# Minibinder variants against a bacterial thioredoxin-dependent peroxiredoxin

Target sequence: MGLQQGKTAPDFELKDQDGEKFHLASELKKGPVVLFFYPADFTPGCTAEACSFRDSYEQFTDAGAIVAGISTDSANSHRKFASKYRLPFTLLSDTGGAVARKFAVGRRLMGLLPGRETFVIDRNGMVRLNFNSMGPKGHVRTALQIVRELKGD

Starting binder sequence: SDDERLKAFIMGAIILLFKGIITQEDSLLFARDLAKAAGLKFGGEEIVERYDKYYKEYEKKVNQ

A model of the two together, with the target as the first chain:
């Protein structure tokens, strides 16, 4: 179980699929961040999740949110993954899993496999959602609900 | 060969899946982790494609 609602999200800086820096604190100045941790590029469950975020991307950006996926895959893998499935958002390379550990992202099979968890972080850096489900479908709907609440409030 | 090693990792993971020990998603992720730990240079997309091929072949065999 990852960082609970009401906790301050740890800061980090990672590179995206194009080699550009993503610094969480800087991005939060622009709007809330939806950060979805997923096990691996190209796998059917992760592809379904990423495509679901893609299909709702305009709704997230209309609500002022920044969407970023994160896995331990390389920037090159992320670039191929984003190209193949036309993913419009940032994919971050957490090589070695240090950021996932900072977020206490749940692991599977007694710690052998990475988990799937989505956080919504408000502009003050507070975790407003941690959604942990190995099924990909609920992550998008739940995250969008929270982002819209943040905008309306 | 690296191809034979990858196939062995994938088949081991598929067998665990068909024995009900792990899920299909975890079976695929486990095979990928084994390949990476062994230093195999296959890309993630290719591993997924080979997994799907071997899954279908194994499924057909056990349903005979």
């Amino acid at each position: 179980m990852g960082l609970q609602q009401g906790k301050t999200a740890p800061d980090f800086e990672l590179k995206d699929q194009d080699g550009e820096k993503f610094h969480l604190a800087s991005e939060l100045k622009k709007g809330p961040v939806v950060l979805f941790f997923y096990p691996a590029d190209f796998t059917p469950g992760c592809t379904a999740e990423a495509c679901s975020f893609r299909d709702s991307y305009e709704q997230f950006t209309d609500a002022g949110a920044i969407v970023a996926g994160i896995s331990t895959d390389s920037a090159n893998s992320h670039r191929k993954f984003a190209s193949k499935y036309r993913l419009p958002f940032t994919l971050l390379s957490d090589t070695g899993g240090a950021v996932a550990r900072k977020f206490a992202v749940g692991r599977r099979l007694m710690g052998l496999l990475p988990g799937r968890e989505t956080f919504v972080i408000d502009r003050n850096g507070m975790v407003r959602l941690n959604f942990n489900s190995m099924g990909p479908k609920g992550h998008v709907r739940t995250a969008l609900q929270i982002v819209r609440e943040l905008k309306g409030d | 060969s690296d191809d034979e090693r990858l196939k062995a990792f994938i088949m081991g993971a598929i067998i665990l899946l068909f024995k009900g020990i792990i899920t299909q998603e975890d079976s695929l992720l486990f095979a990928r982790d084994l390949a990476k730990a062994a230093g195999l240079k296959f890309g993630g997309e290719e591993i997924v494609e080979r997994y799907d091929k071997y899954y279908k072949e194994y499924e057909k065999k056990v349903n005979q």

The target is a bacterial thioredoxin-dependent peroxiredoxin, an enzyme that reduces peroxides. The site consists mostly of loops. It includes the target's stretch from P39 to C46, which runs from a loop into a helix, the hydrophobic loop residues L109, L112 and L113, and the charged residues D73, K84, R108 and R116. The binder, a 64-residue minibinder, faces this surface mainly with helices 2 and 3.

All structures and binding effects described here are computed, and none has been measured in an experiment. Each trial alters the baseline, meaning the best design so far, and its substitutions are carried forward only if the variant ranks higher.

## Trial 1: E25Y

The binder's E25, in helix 2, forms a salt bridge with the target's R116. With tyrosine in its place, predicted affinity falls sharply. The variant cannot be placed reliably on the target, so its contacts are unknown. Losing the negative charge and adding a bulky ring may both contribute.

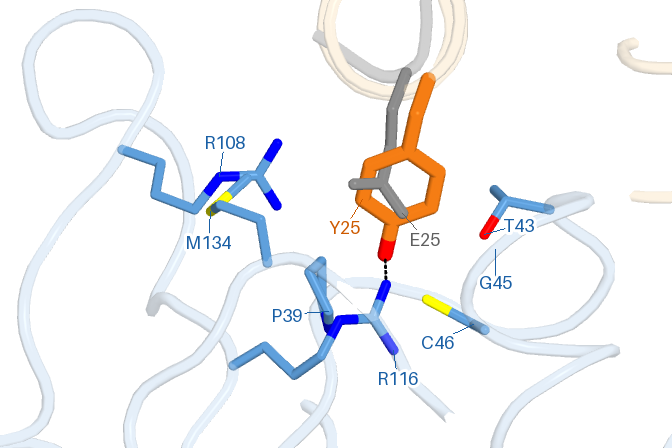
E25Y near the target's T43, C46 and R116, with the old side chain in gray, the new one in orange and target residues in blue. Here and below, any dashes link polar atoms that lie close in one sampled model; only those that persist from model to model count as bonds in the text.

## Trial 2: Q24D

Q24, in the binder's helix 2, has no lasting contact with the target. The aspartate variant ranks lower, and its binding position is uncertain. Contacts do not explain this, though aspartate is generally less favorable within a helix than glutamine.

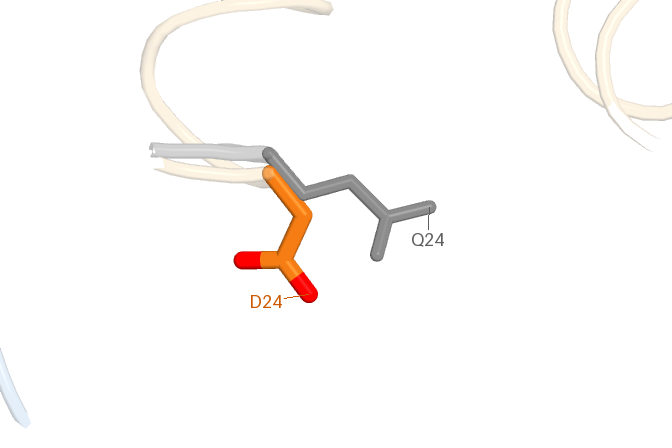
Q24D, with no target residue near enough to be drawn.

## Trial 3: D33L

The binder's D33, in helix 2, only grazes the target's L112 and L113. Leucine makes the modelled interaction stronger, and D33L enters the baseline. L33 rests against the target's L113, while the binder's F30 gains contact with L109. A nonpolar side chain probably suits this leucine-rich loop better than a carboxylate, which prefers to stay in water.

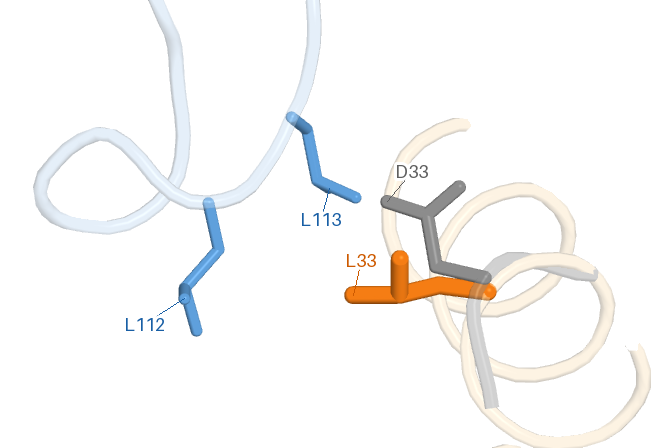
D33L beside the target's L112 and L113.

## Trial 4: R32E and V48F

In binder helix 2, R32 hydrogen-bonds to the backbone of the target's D41 and forms a salt bridge with D73. V48, in helix 3, lies against the target's F42 and T43. Predicted binding is much weaker after the two substitutions, and no dependable arrangement emerges. Glutamate could repel D73 and phenylalanine could crowd the loop, but their effects cannot be separated.

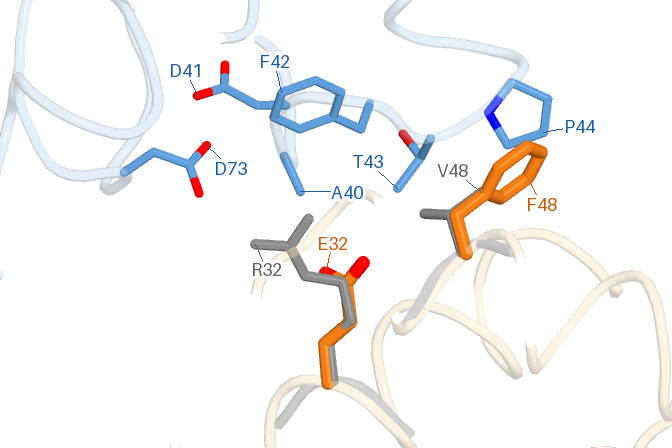
R32E and V48F laid onto the baseline's pose, near the target's D41, F42, T43 and D73.

## Trial 5: S27A and R32L

Both positions lie in binder helix 2, where S27 makes no consistent target contact and R32 engages the target's D41 and D73. Predicted affinity falls. A27 likewise finds no partner, L32 merely brushes the target's A40 and T43, and the binder's F30 loses contact with L109. Giving up arginine's polar bonds with nothing to replace them is a plausible cause, although S27A may share in it.

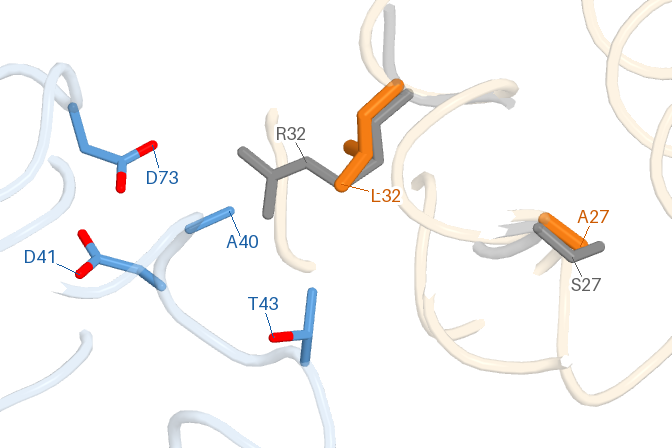
S27A and R32L, with the target's A40, D41, T43 and D73.

## Trial 6: F30W and R32Y

The binder's F30, in helix 2, leans on the target's L109, while R32 bonds to D41 and D73. This variant ranks about level with the baseline, which is retained.

W30 spreads over the target's L109, M110 and L112, and Y32 meets A40 and hydrogen-bonds to D73. The binder's D26, L29 and L33 also pick up L109, with D26 leaving L113. The extra packing may offset the lost salt bridge, or each substitution may simply matter little.

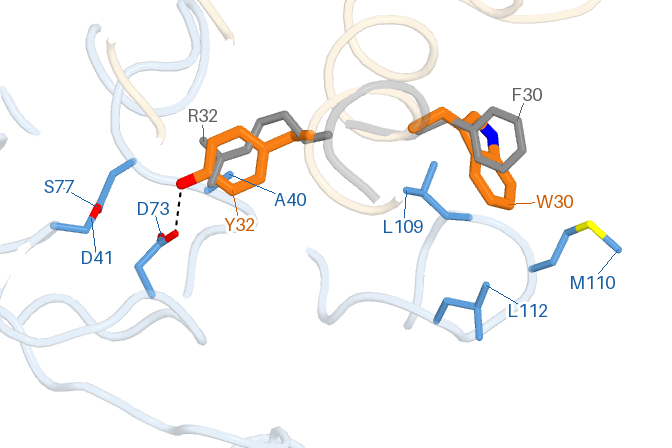
F30W and R32Y among the target's A40, D73, L109, M110 and L112.

## Trial 7: L28Y

L28, in binder helix 2, sits against the target's T43. Predicted affinity rises with tyrosine, and L28Y is carried forward.

Y28 covers both T43 and P44. The binder's E25 now nestles against the target's G45 and gains hydrogen bonds to T43 and the G45 backbone. It gives up a salt bridge with R108, and the binder's E45 loses its packing against K84. The ring probably helps by covering more of the loop and by seating E25 more closely.

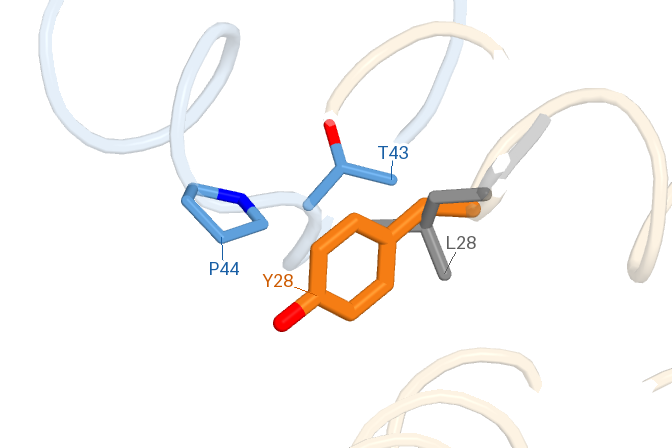
L28Y next to the target's T43 and P44.

## Trial 8: E25K and E45Y

The binder's E25 pairs with the target's R116 and hydrogen-bonds to T43 and the backbone of G45 and C46. E45, in helix 3, touches the target's F42 and forms a salt bridge with K84. Replacing both makes the modelled interaction far weaker, with no trustworthy placement. Neither salt bridge can form, and lysine may be repelled by R116, but the share of each substitution is unknown.

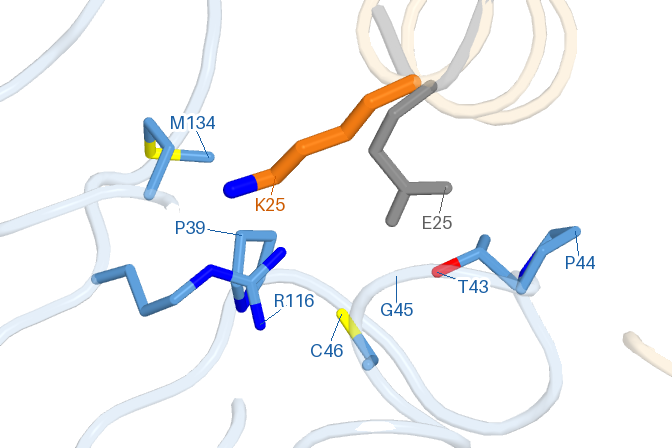
E25K laid onto the baseline's pose, near the target's T43, G45, C46 and R116.

## Trial 9: Y28I and E45L

The binder's Y28 covers the target's T43 and P44, and E45 contacts F42 and K84. The double variant ranks lower. I28 keeps only P44, while L45 lies against F42 and K84 without a charge pair. The binder's E25 also loses the T43 and G45 contacts that arrived with tyrosine, supporting the idea that the ring helps position it. Either substitution could account for the decline.

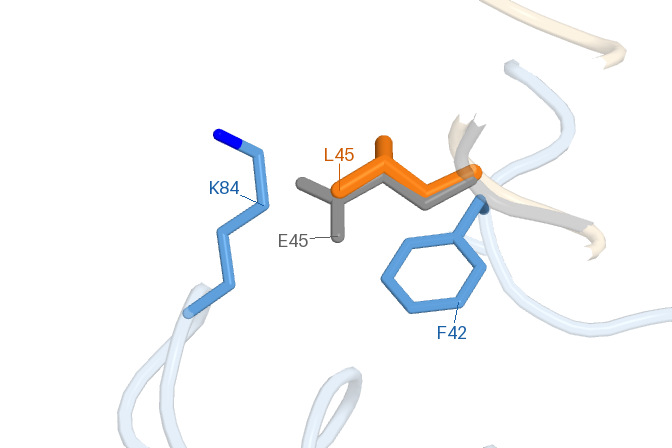
E45L beside the target's F42 and K84.

## Trial 10: E25Q

Glutamine preserves the shape but removes the charge of the binder's E25, which bonds to the target's T43, G45, C46 and R116. Predicted affinity falls steeply. Q25 still hydrogen-bonds to T43 and the G45 backbone, but the C46 bond and the R116 salt bridge are gone. The charge itself seems to matter, as expected beside an arginine and the start of a helix, where exposed backbone NH groups favor anions.

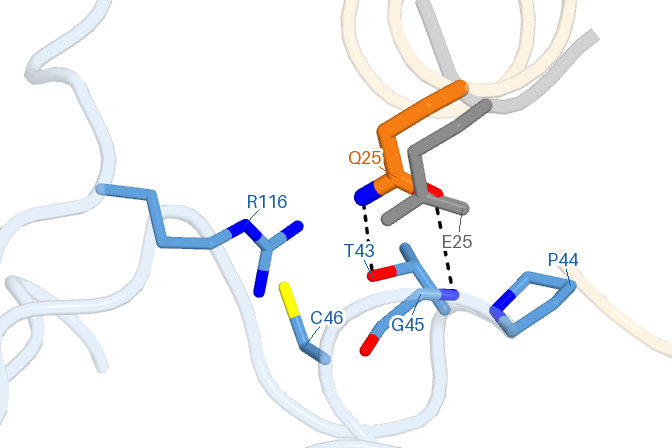
E25Q with the target's T43, G45, C46 and R116.

## Trial 11: E25Y and D26H

The binder's E25 occupies the pocket beside the target's R116. Its helix 2 neighbor D26 forms a salt bridge with R108 and touches L113. With both acids replaced, the design ranks far lower and has no well-defined binding position. Loss of the partners for both arginines is a likely reason, but E25Y was already very costly alone, so little can be concluded about D26H.

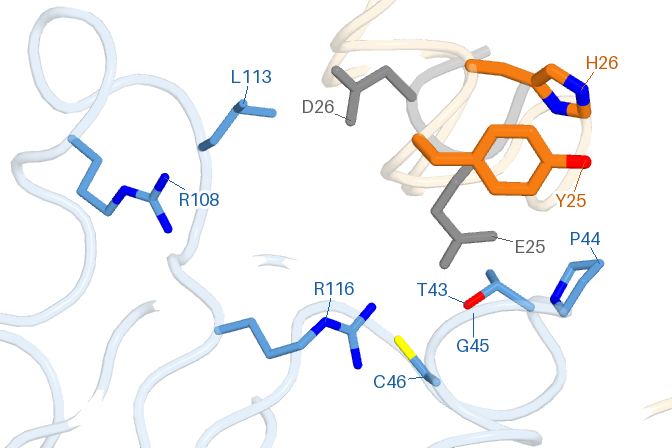
E25Y and D26H near the target's C46, R108, L113 and R116.

## Trial 12: E49D

E49, in binder helix 3, makes only glancing contact with the target's K84. Shortening it to aspartate leaves predicted binding essentially unchanged, and the baseline keeps E49. D49 has no persistent target contact, suggesting that this position contributes little.

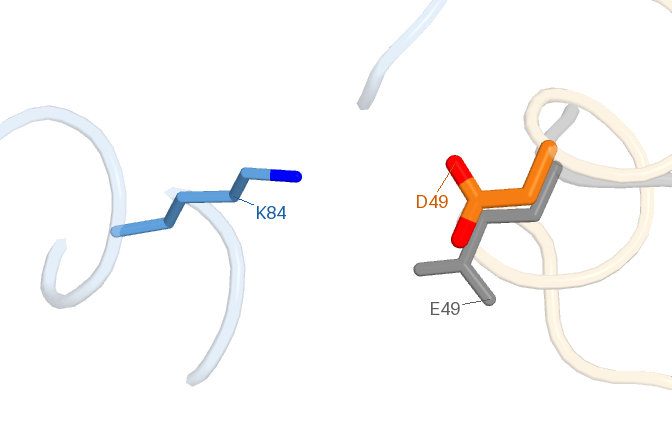
E49D and the target's K84.

## Trial 13: F30S

The ring of the binder's F30 rests on the target's L109. With serine, the modelled interaction gets weaker. S30 scarcely reaches L109, and the binder's D26 shifts from L113 to L109. Since tryptophan was tolerated here alongside R32Y, the leucine-rich loop appears to prefer a large hydrophobic neighbor.

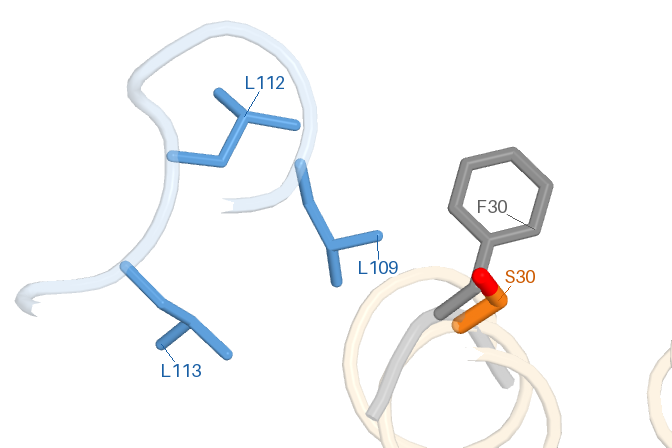
F30S facing the target's L109, L112 and L113.

## Trial 14: R32I and G44N

The binder's R32 touches the target's A40 and bonds to D73 and the D41 backbone. G44, in binder helix 3, just skims the target's F42. Predicted affinity rises markedly, and both substitutions join the baseline.

I32 only brushes A40 and T43, but N44 lies against F42 and hydrogen-bonds to the D41 backbone and D73. Asparagine thus takes over arginine's polar partners from another helix, which may explain the contrast with trial 5, where they were left unmatched. Neither substitution is tested alone, so the gain belongs to the pair.

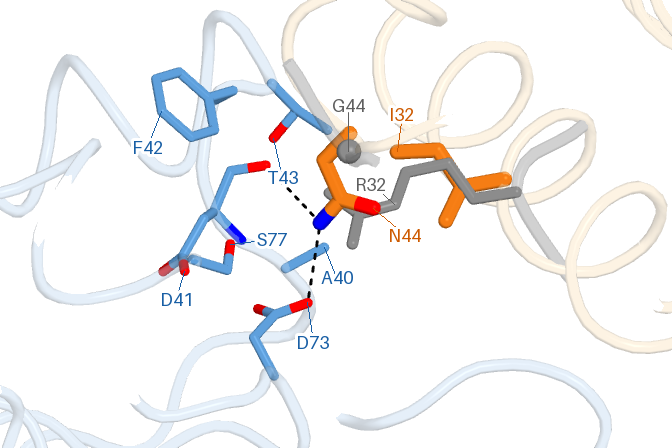
R32I and G44N with the target's A40, D41, F42, T43 and D73.

## Trial 15: L29I and N44H

L29, in binder helix 2, fits among the target's P39, T43 and L113, while N44 contacts D41, F42 and D73. Predicted binding is weaker for this pair.

I29 retains only P39. H44 touches A40, D41, F42 and D73 but lacks asparagine's hydrogen bonds. Elsewhere on the binder, F30 gains the target's L113, L33 trades L112 for P114, and V48 loses T43. Both the poorer fit at 29 and the missing bonds at 44 may contribute.

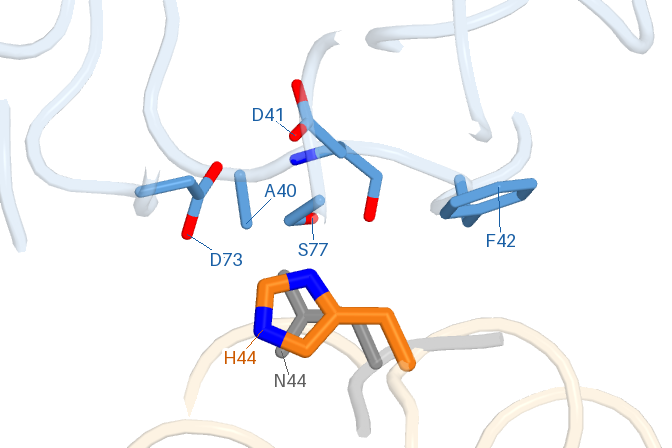
N44H near the target's A40, D41, F42 and D73.

## Trial 16: E25K

This substitution reverses the charge of the binder's E25, the partner of the target's T43, G45, C46 and R116. The variant ranks far lower. K25 puts a positive charge close to R116, and the binder's I22 and D26 lose their contacts with L109 and L113, respectively. Repulsion probably compounds the loss of glutamate's bonds.

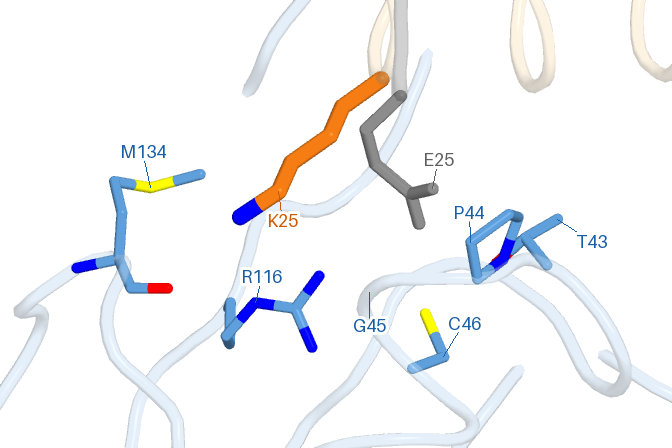
E25K beside the target's T43, G45, C46 and R116.

## Trial 17: E45N

The binder's E45 lies on the target's F42 and pairs with K84. Asparagine lowers predicted affinity. N45 keeps the F42 contact and hydrogen-bonds to K84, while the binder's I22 and D26 again lose L109 and L113. A neutral hydrogen bond seems an incomplete replacement for the salt bridge.

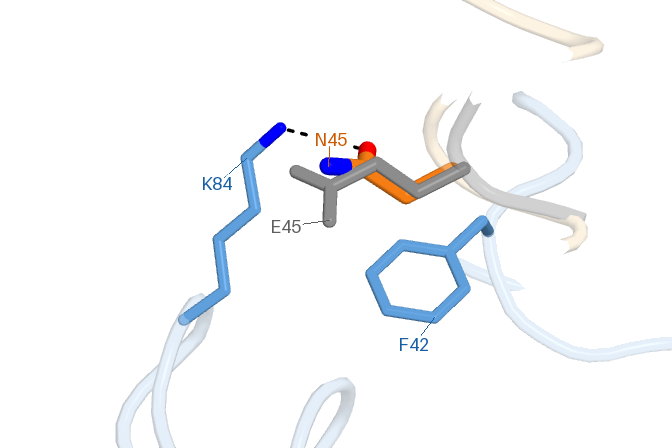
E45N with the target's F42 and K84.

## Trial 18: E25D and I32V

Two binder side chains are shortened: E25, which bonds to the target's T43, G45, C46 and R116, and I32, which lightly touches A40 and T43. The modelled interaction weakens.

D25 keeps the R116 salt bridge and the G45 backbone bond, but loses T43 and C46. V32 settles against T43, and the binder's L33 moves from L112 to P114. Aspartate is probably too short to reach all of glutamate's partners, though an effect of I32V cannot be excluded.

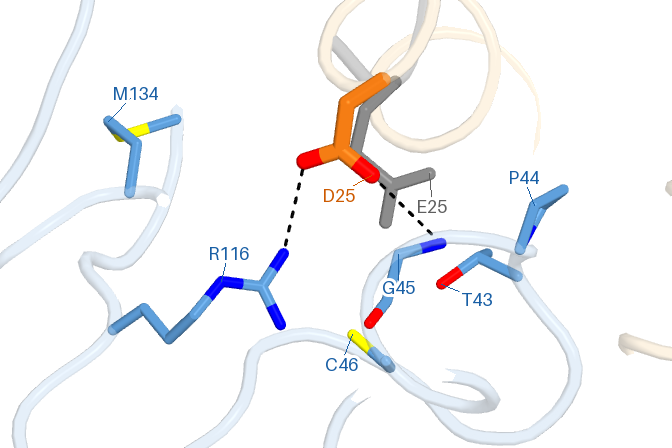
E25D near the target's T43, G45, C46 and R116.

## Trial 19: L29W

The binder's L29 is tucked among the target's P39, T43 and L113. With tryptophan, predicted binding is much weaker. W29 keeps those neighbors, adds C46 and R108, and hydrogen-bonds to T43, so the contacts alone do not explain the result. One possibility is that the large ring fits this space only with strain.

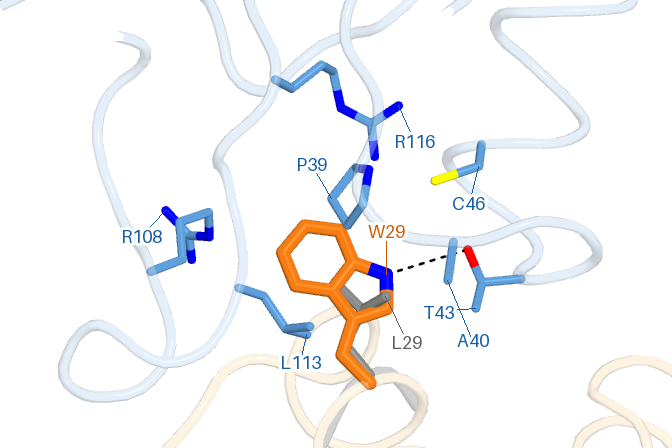
L29W among the target's P39, T43, C46, R108 and L113.

## The best design

The design from trial 14 ranks highest overall, far above the start, and its interface is predicted with confidence. It carries L28Y, R32I, D33L and G44N.

Final binder sequence: SDDERLKAFIMGAIILLFKGIITQEDSYLFAILLAKAAGLKFGNEEIVERYDKYYKEYEKKVNQ

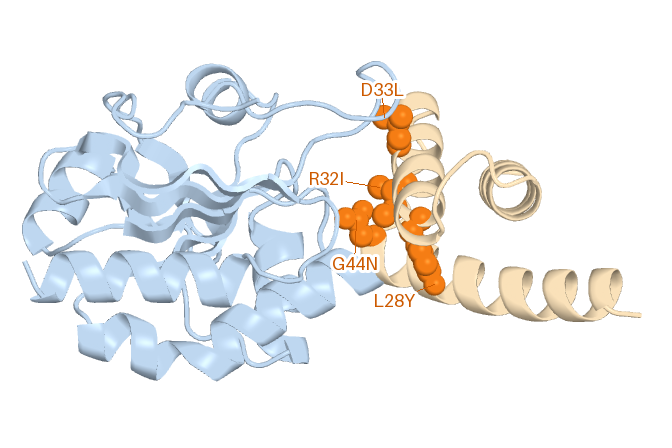
The whole final complex, with the target in pale blue, the binder in pale orange and the side chains that differ from the start as orange spheres.

## What this target wants from a binder

The predictions most consistently favor glutamate at binder position 25. It has the charge to pair with the target's R116 and the length to reach T43 and the backbone of G45 and C46. Beside it, they favor tyrosine at 28, over the target's T43 and P44, and leucine at 29, between P39, T43 and L113.

Facing the target's leucine-rich loop, hydrophobic side chains are preferred: leucine at 33 and a large residue at 30, although F30 is not among the final model's main contacts. The target's D41 backbone and D73 appear to need a hydrogen-bonding partner, best supplied here by N44 in combination with I32. Glutamate is favored at 45, opposite the target's K84. The binder's I22, D26 and V48 complete the interface, but none is varied alone.

The predictions argue against neutralizing or reversing the charge at 25, putting tryptophan at 29, shrinking 30 to serine, removing the acid at 45, placing aspartate at 24, or leaving the target's D41 and D73 without hydrogen bonds. Added contacts alone do not ensure stronger predicted binding, which appears to depend on matching charge, size and hydrogen bonding to each part of the site.